A phenylalanine sits partway along a helix of the target, a Knr4/Smi1-like domain-containing protein from Acinetobacter, with acidic residues on neighbouring turns. An antibody Fv is modelled against this site. All structures and binding effects here come from computation, not measurement.

Target: MTLLKTHIEFRSDNFPPTSEEKEEWDRQIWGHTLAKYLSEELPKYGLNVSDFINEDWGYLIPLADEKFKGIWVGCNHYQEYENGFWVFIDPCRPIIKKGFFKKIDISEQLTFVADILNEILTSNPEIYAQHWWDEKDMKLIGE

Starting Fv: VH: EVQLQESGTELVKPGASVKISCKASGYSFEFYKMHWVKQRPEQGLEWIGYIIALITYTKYNEKFKVKATLTADQSSSTAYMQLNSLTSEDSAVYFCKRGPRVDDPIDYWGQGTTLTVSS VL: DIELTQSPSSLSASLGGKVTITCKASQDIRGNLGWYQHKPGKGPRLLIHYASELLPGIPSRFRGSGSGRDYSFSISNLEGGDIATYYCLQYLRGETFGGGTKLEIK

Structure prediction before any mutation:
Amino acid sequence: MTLLKTHIEFRSDNFPPTSEEKEEWDRQIWGHTLAKYLSEELPKYGLNVSDFINEDWGYLIPLADEKFKGIWVGCNHYQEYENGFWVFIDPCRPIIKKGFFKKIDISEQLTFVADILNEILTSNPEIYAQHWWDEKDMKLIGE
Amino acid sequence: EVQLQESGTELVKPGASVKISCKASGYSFEFYKMHWVKQRPEQGLEWIGYIIALITYTKYNEKFKVKATLTADQSSSTAYMQLNSLTSEDSAVYFCKRGPRVDDPIDYWGQGTTLTVSS
Amino acid sequence: DIELTQSPSSLSASLGGKVTITCKASQDIRGNLGWYQHKPGKGPRLLIHYASELLPGIPSRFRGSGSGRDYSFSISNLEGGDIATYYCLQYLRGETFGGGTKLEIK
């Protein structure tokens, strides 16, 4: 019944596109500076990361600790605002499959990562207009 | 149901140390911040700090960095606060609490531990 | 460190009346403010979070508002059960409680 809030939007002028992002032919979504920032901040709160990965939709930051295996933080610029950004947690649903016949509830891990992201983002004075969304509300925004 | 059970009332002498416990049940203890709060009748409420057992992470109010040491034991779902070099200023009721979260605005408080430091 | 200046330190009001308590932060806390009720012999109870959002089960006669550094809390239609000390709490950076407001009803 309770939907998890796994997506946060915010605004900031501190995460501009890199020179490479400005020069890429097909690149309309950036987030390298934000991904680097999050990768440096998460370990300060005890969430280790290995690296971040460029995807066609943005950047993906895998969590490295065994307790968070299979959980990623994603981020990108959102074109609706010039300085607008999304950060989100994947998977966004608490029940995942592990092999045949096994389902694992990761709701506690997802909620924990959300709380850490919230602390990182709200403690930065250059980040503002933060808003958390669950999956249902995200679909309503797209309409 | 979330429950936080603190250790009992303590009477101690100045200069001693005390360790207060907070046993959690009804949730996955290691994934949540456990906060500690000091209450004195004339001074109100003061936040001491929190611990996250999963990652052994602590954050302290600067006022209490030297006075208090927060620890936790995941296997017993118990948070601890040690107070050192006790003075009469440390006589208070001490609460543990699990504060509000992004997905859950309800907080939960222990019953409080009364500490009396008397010469 | 973020400080909260809560005013007044005490209030006296009549049954059915209205009271207002203010909380001023030393810096912008971006709505990261809660209001607690603390009655003798009981643990504190969170009434409002994010400056204005009532917790489940809290009557709408309790209200919070404000932004930036300036926040206020009101209780309408005062009842005898409202006798308590009220605290604001910031949780943007660590936690800081206001000095508290003792409410008496006469």

HC and LC denote the antibody's heavy and light chains, each numbered sequentially. The phenylalanine, target F112, initially meets HC F31, I52, L54 and I55. Each round mutates the parent, the best design so far.

## Round 1: HC E30R

What does HC E30R, a charge reversal in CDR-H1, do?

Prediction: The effect is strongly negative, and the parent stays. The variant has no reliable pose. E30 makes no stable target contact, so lost contacts cannot explain this, though arginine may be repelled by nearby target K67.

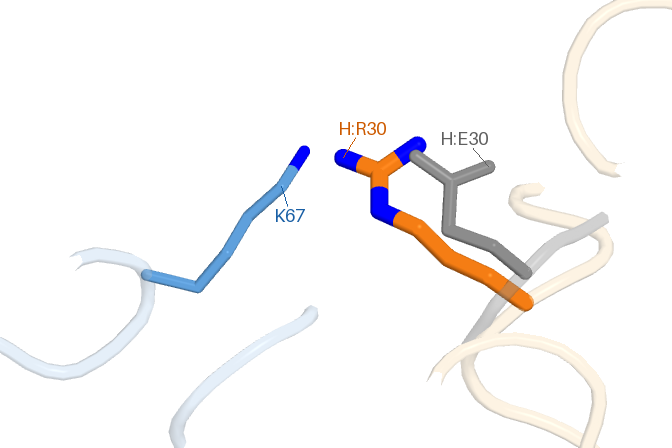
HC E30R near target K67, overlaid on the parent's pose, with the old side chain gray, the new one orange and target residues blue. These views use one predicted model apiece and draw its polar contacts as dashes; the text goes by what most predictions agree on, which may be fewer bonds.

## Round 2: HC F31W

How does a larger ring, HC F31W, fare next door?

Prediction: The effect is positive, and W31 is carried forward. Phenylalanine rests against target E108, Q109 and F112. Tryptophan keeps all three and reaches target F68, probably covering more of this aromatic patch.

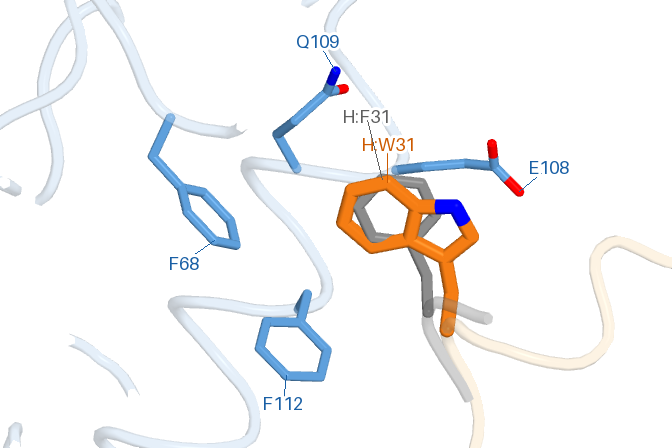
HC F31W with target F68, E108, Q109 and F112.

## Round 3: HC Y57K

What follows when HC Y57K trades a CDR-H2 ring for a flexible, charged chain?

Prediction: A positive effect makes this the new parent. Tyrosine lies against target Y45. Lysine preserves that contact and adds a hydrogen bond to the target K44 backbone, a plausible source of the gain.

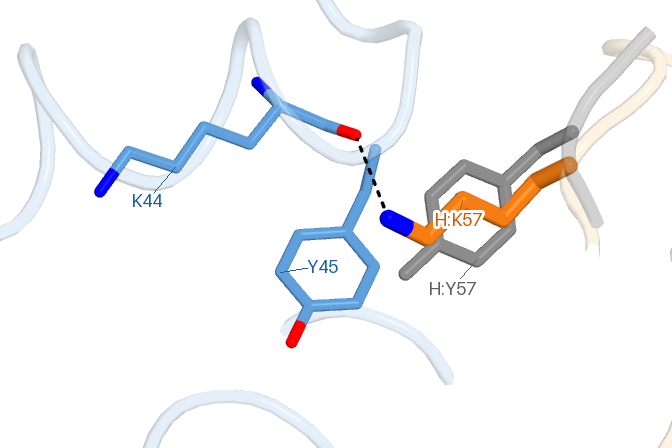
HC Y57K with target K44 and Y45.

## Round 4: HC I52V and R101K

What happens with two conservative mutations, HC I52V in CDR-H2 and HC R101K in CDR-H3?

Prediction: Together their effect is negative, so neither is kept. Valine still touches target F112, and lysine retains arginine's packing against target T111 and D115 and its salt bridge to D115. The contacts neither explain the loss nor single out a mutation.

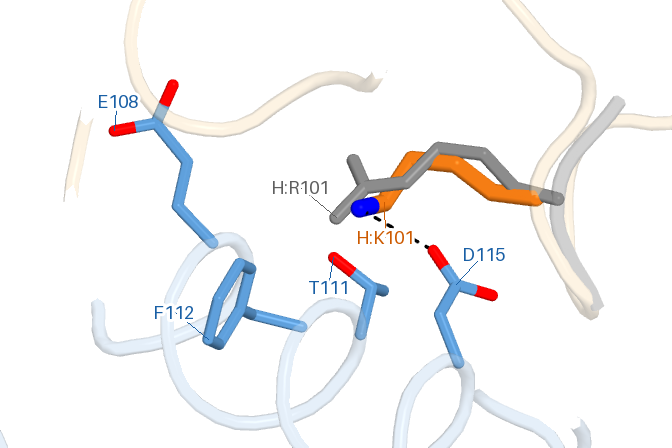
HC R101K with target E108, T111, F112 and D115.

## Round 5: LC N32R

How does LC N32R, a longer side chain in CDR-L1, affect the design?

Prediction: The effect is negative, leaving the parent in place. Asparagine only grazes target T122, whereas arginine packs against it and hydrogen-bonds to target Q130. However, LC R30 loses its hydrogen bond to the target N124 backbone, so the two arginines may interfere with each other.

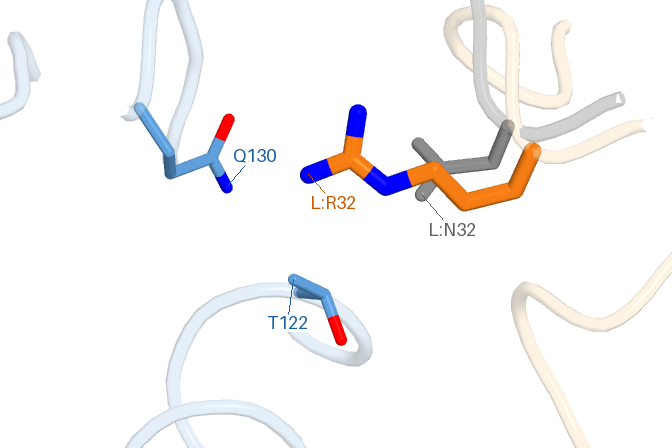
LC N32R with target T122 and Q130.

## Round 6: HC L54R

What comes of placing a charge in CDR-H2 with HC L54R?

Prediction: A large negative effect rules it out. Leucine nestles against target K67 and F112, while the variant cannot be placed with confidence. A charged group probably suits this hydrophobic contact poorly.

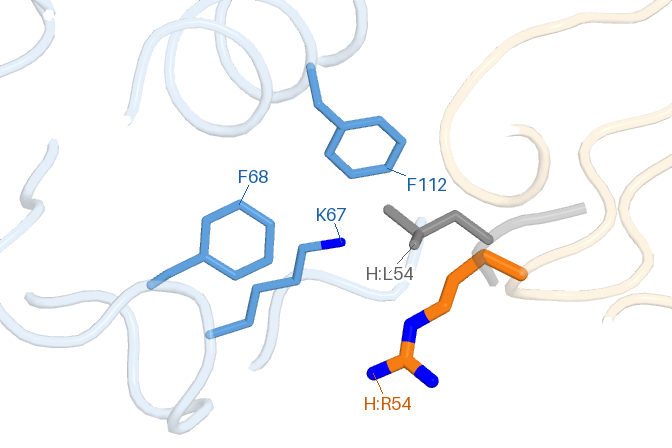
HC L54R with target K67, F68 and F112.

## Round 7: HC W31R

How does HC W31R, exchanging the ring for a positive charge, compare?

Prediction: The effect is sharply negative, and W31 remains. In the parent, tryptophan covers target F68, E108, Q109 and F112 and hydrogen-bonds to E108. Arginine could in principle pair with that glutamate, but no dependable pose emerges, suggesting that the broad ring matters more.

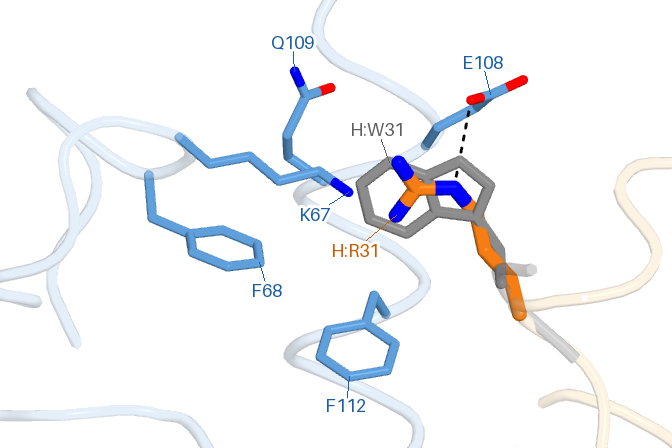
HC W31R with target K67, F68, E108, Q109 and F112.

## Round 8: HC Y50R and V102R

What do two arginines do, HC Y50R in CDR-H2 and HC V102R in CDR-H3?

Prediction: The pair has a strongly negative effect and is dropped. Y50 hydrogen-bonds to target E119. V102 fits against target K5, A114, N118 and W132, with its backbone bonded to target D115. The variant's pose is uncertain, and either mutation could be responsible.

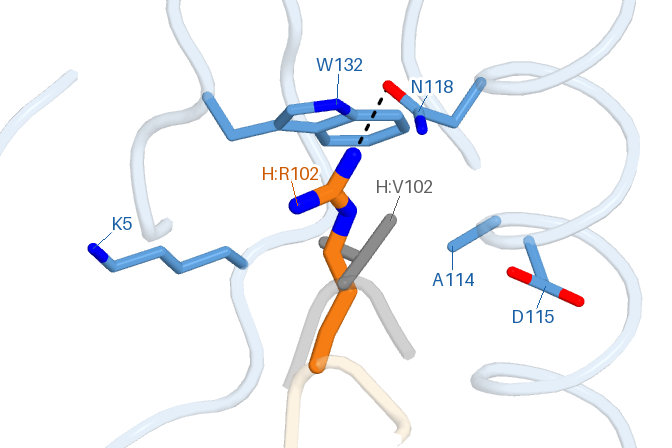
HC V102R with target K5, A114, D115, N118 and W132.

## Round 9: LC R30N

What changes when LC R30N makes a CDR-L1 residue shorter and neutral?

Prediction: The effect comes out positive, and N30 joins the parent. Arginine hydrogen-bonds to the backbone of target N124, P125 and I127. Asparagine instead touches target A129 and bonds to the Q130 backbone.

In CDR-L3, LC L92 and R93 gain hydrogen bonds with target T122, and R93 meets target S123. The shorter residue may let the light chain settle more favorably.

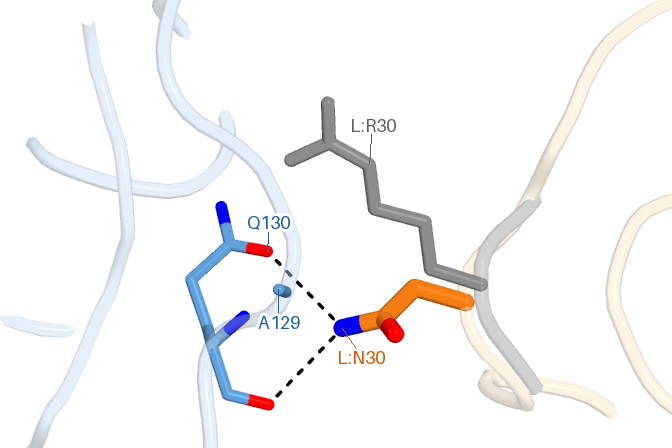
LC R30N with target A129 and Q130, the old binder overlaid on the new pose.

## Round 10: HC W31M and V102K

How do two flexible side chains, HC W31M and HC V102K, perform?

Prediction: Their joint effect is strongly negative, and both are discarded. In the parent, W31 spans target K67, F68, E108, Q109 and F112, while V102 sits beside target K5, A114 and W132. No trustworthy pose results. Losing the ring or burying a charge could each account for this.

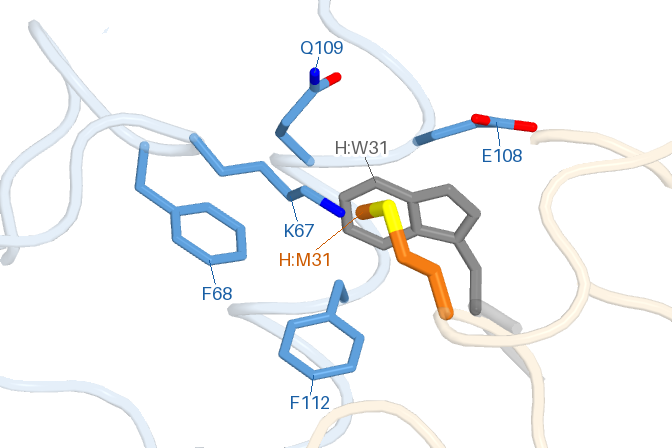
HC W31M with target K67, F68, E108, Q109 and F112.

## Round 11: HC Y50E and L54E

What about two acids in CDR-H2, HC Y50E and HC L54E?

Prediction: The parent stands, as the effect is large and negative. Y50's hydrogen bond to target E119 gives way to like charges close together. E54 forms a salt bridge with target K67 but lacks leucine's contact with F112. HC I52 also leaves F112, and LC L92 loses its bond to target T122. Repulsion and lost packing probably outweigh the new bridge.

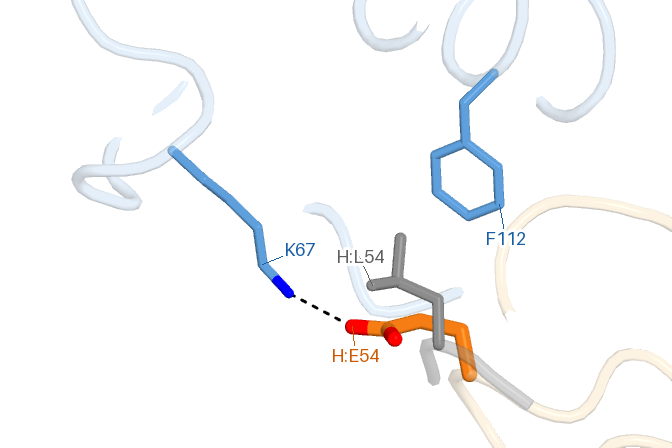
HC L54E with target K67 and F112.

## Round 12: LC N32R

What does LC N32R do now that LC position 30 is asparagine?

Prediction: The effect is about neutral, and the parent is retained. N32 has no lasting target contact. Arginine bonds to the target Q130 backbone, while HC S28 loses a hydrogen bond to target E108. The contrast with round 5 suggests that this mutation depends on its neighbour.

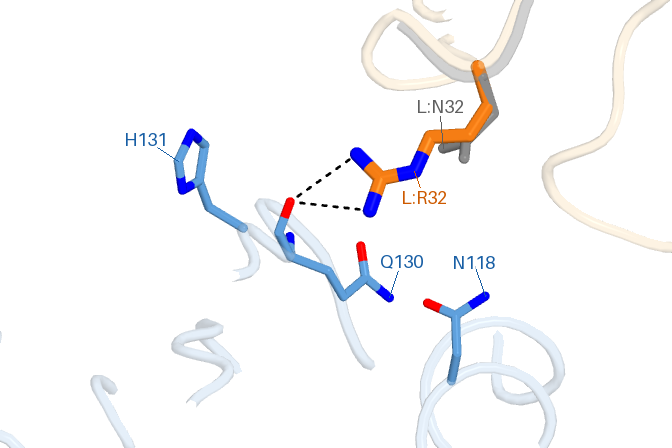
LC N32R with target N118, Q130 and H131.

## Round 13: HC I55S and D103N

How do HC I55S in CDR-H2 and HC D103N in CDR-H3 fare together?

Prediction: The combined effect is positive, and both are carried forward. Isoleucine touches target Y45, G46 and F112, but serine only Y45. N103 keeps aspartate's packing against target L4 and K5 and its bond to the K5 backbone.

Elsewhere, HC E30 gains a salt bridge to target K67, HC I52 reaches Y45 and HC L54 reaches F68, while HC V102 leaves K5. A smaller residue may let CDR-H2 settle, or removing an acid may suit the acidic helix. Neither mutation can be credited alone.

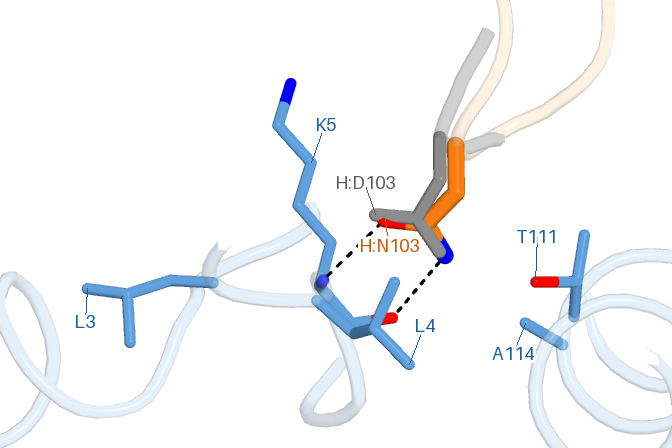
HC D103N with target L3, L4, K5, T111 and A114.

## Round 14: HC S28V and LC L92K

What results from pairing HC S28V in CDR-H1 with LC L92K in CDR-L3?

Prediction: A negative effect leaves the parent unchanged. Serine brushes target E108, while valine makes no consistent contact. Leucine packs against target T122 and bonds to it through its own backbone. Lysine instead bonds to the backbones of T122 and S123.

HC K33 and V102 gain contacts with target E119 and K5, respectively, but LC R93 loses T122 and HC W31 no longer packs against E108. Those losses may dominate, though the mutations cannot be separated.

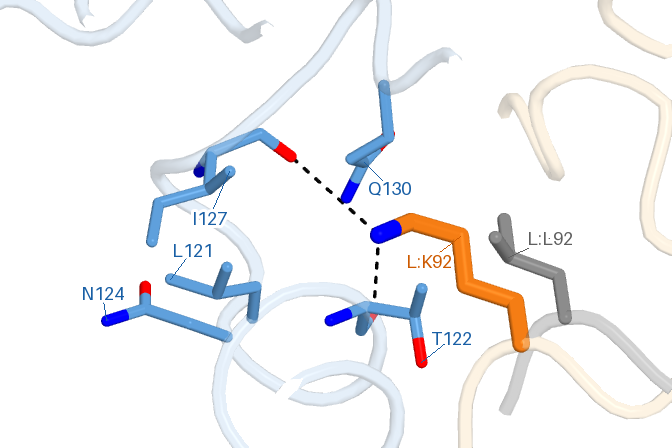
LC L92K with target L121, T122, N124, I127 and Q130.

## Round 15: HC V102Y

What does an aromatic ring, HC V102Y, bring to CDR-H3?

Prediction: The effect is strongly negative, so valine stays. Both residues touch target A114, N118 and W132. Tyrosine bonds to the target K5 backbone but loses valine's backbone bond to D115. HC K33 gains a salt bridge to D115 and HC L54 reaches target G46, while LC R93 leaves target P125. The bulky ring may displace the loop.

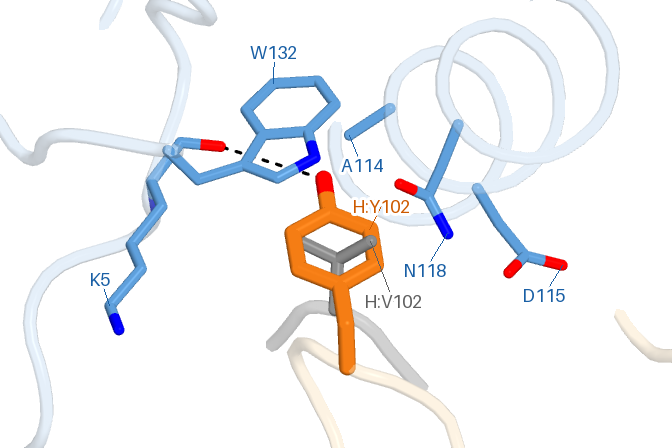
HC V102Y with target K5, A114, D115, N118 and W132.

## What the predictions favor

The best design comes from round 13 and carries HC F31W, I55S, Y57K and D103N with LC R30N. It is predicted to be far better than the start, with a confidently modelled interface.

Final Fv: VH: EVQLQESGTELVKPGASVKISCKASGYSFEWYKMHWVKQRPEQGLEWIGYIIALSTKTKYNEKFKVKATLTADQSSSTAYMQLNSLTSEDSAVYFCKRGPRVNDPIDYWGQGTTLTVSS VL: DIELTQSPSSLSASLGGKVTITCKASQDINGNLGWYQHKPGKGPRLLIHYASELLPGIPSRFRGSGSGRDYSFSISNLEGGDIATYYCLQYLRGETFGGGTKLEIK

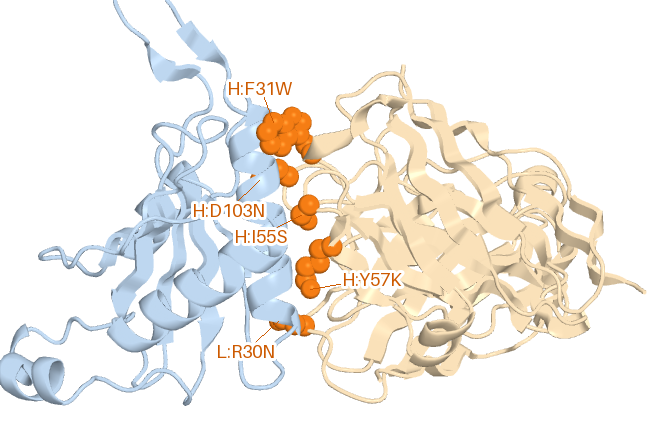
The final complex, with the target pale blue, the binder pale orange and side chains that differ from the start as orange spheres.

The predictions favor covering target F68 and F112 with a broad ring at HC 31 and hydrophobic residues at HC 52 and 54. HC E30 complements target K67, and lysine at HC 57 suits the edge by target Y45. Along the acidic helix, HC K33, Y50 and K59 engage target E119, while HC R101 pairs with D115.

Compact valine is favored at HC 102, beside target A114 and W132. Short, neutral polar residues suit LC 30 and, tested only together, HC 55 and 103. LC L92 and R93 hold target T122.

The predictions argue against arginine at HC 30, charges at HC 31 or 54, bulk at HC 102 and, less directly, an acid facing target E119. A new hydrogen bond or salt bridge is not enough when it costs contacts already in place.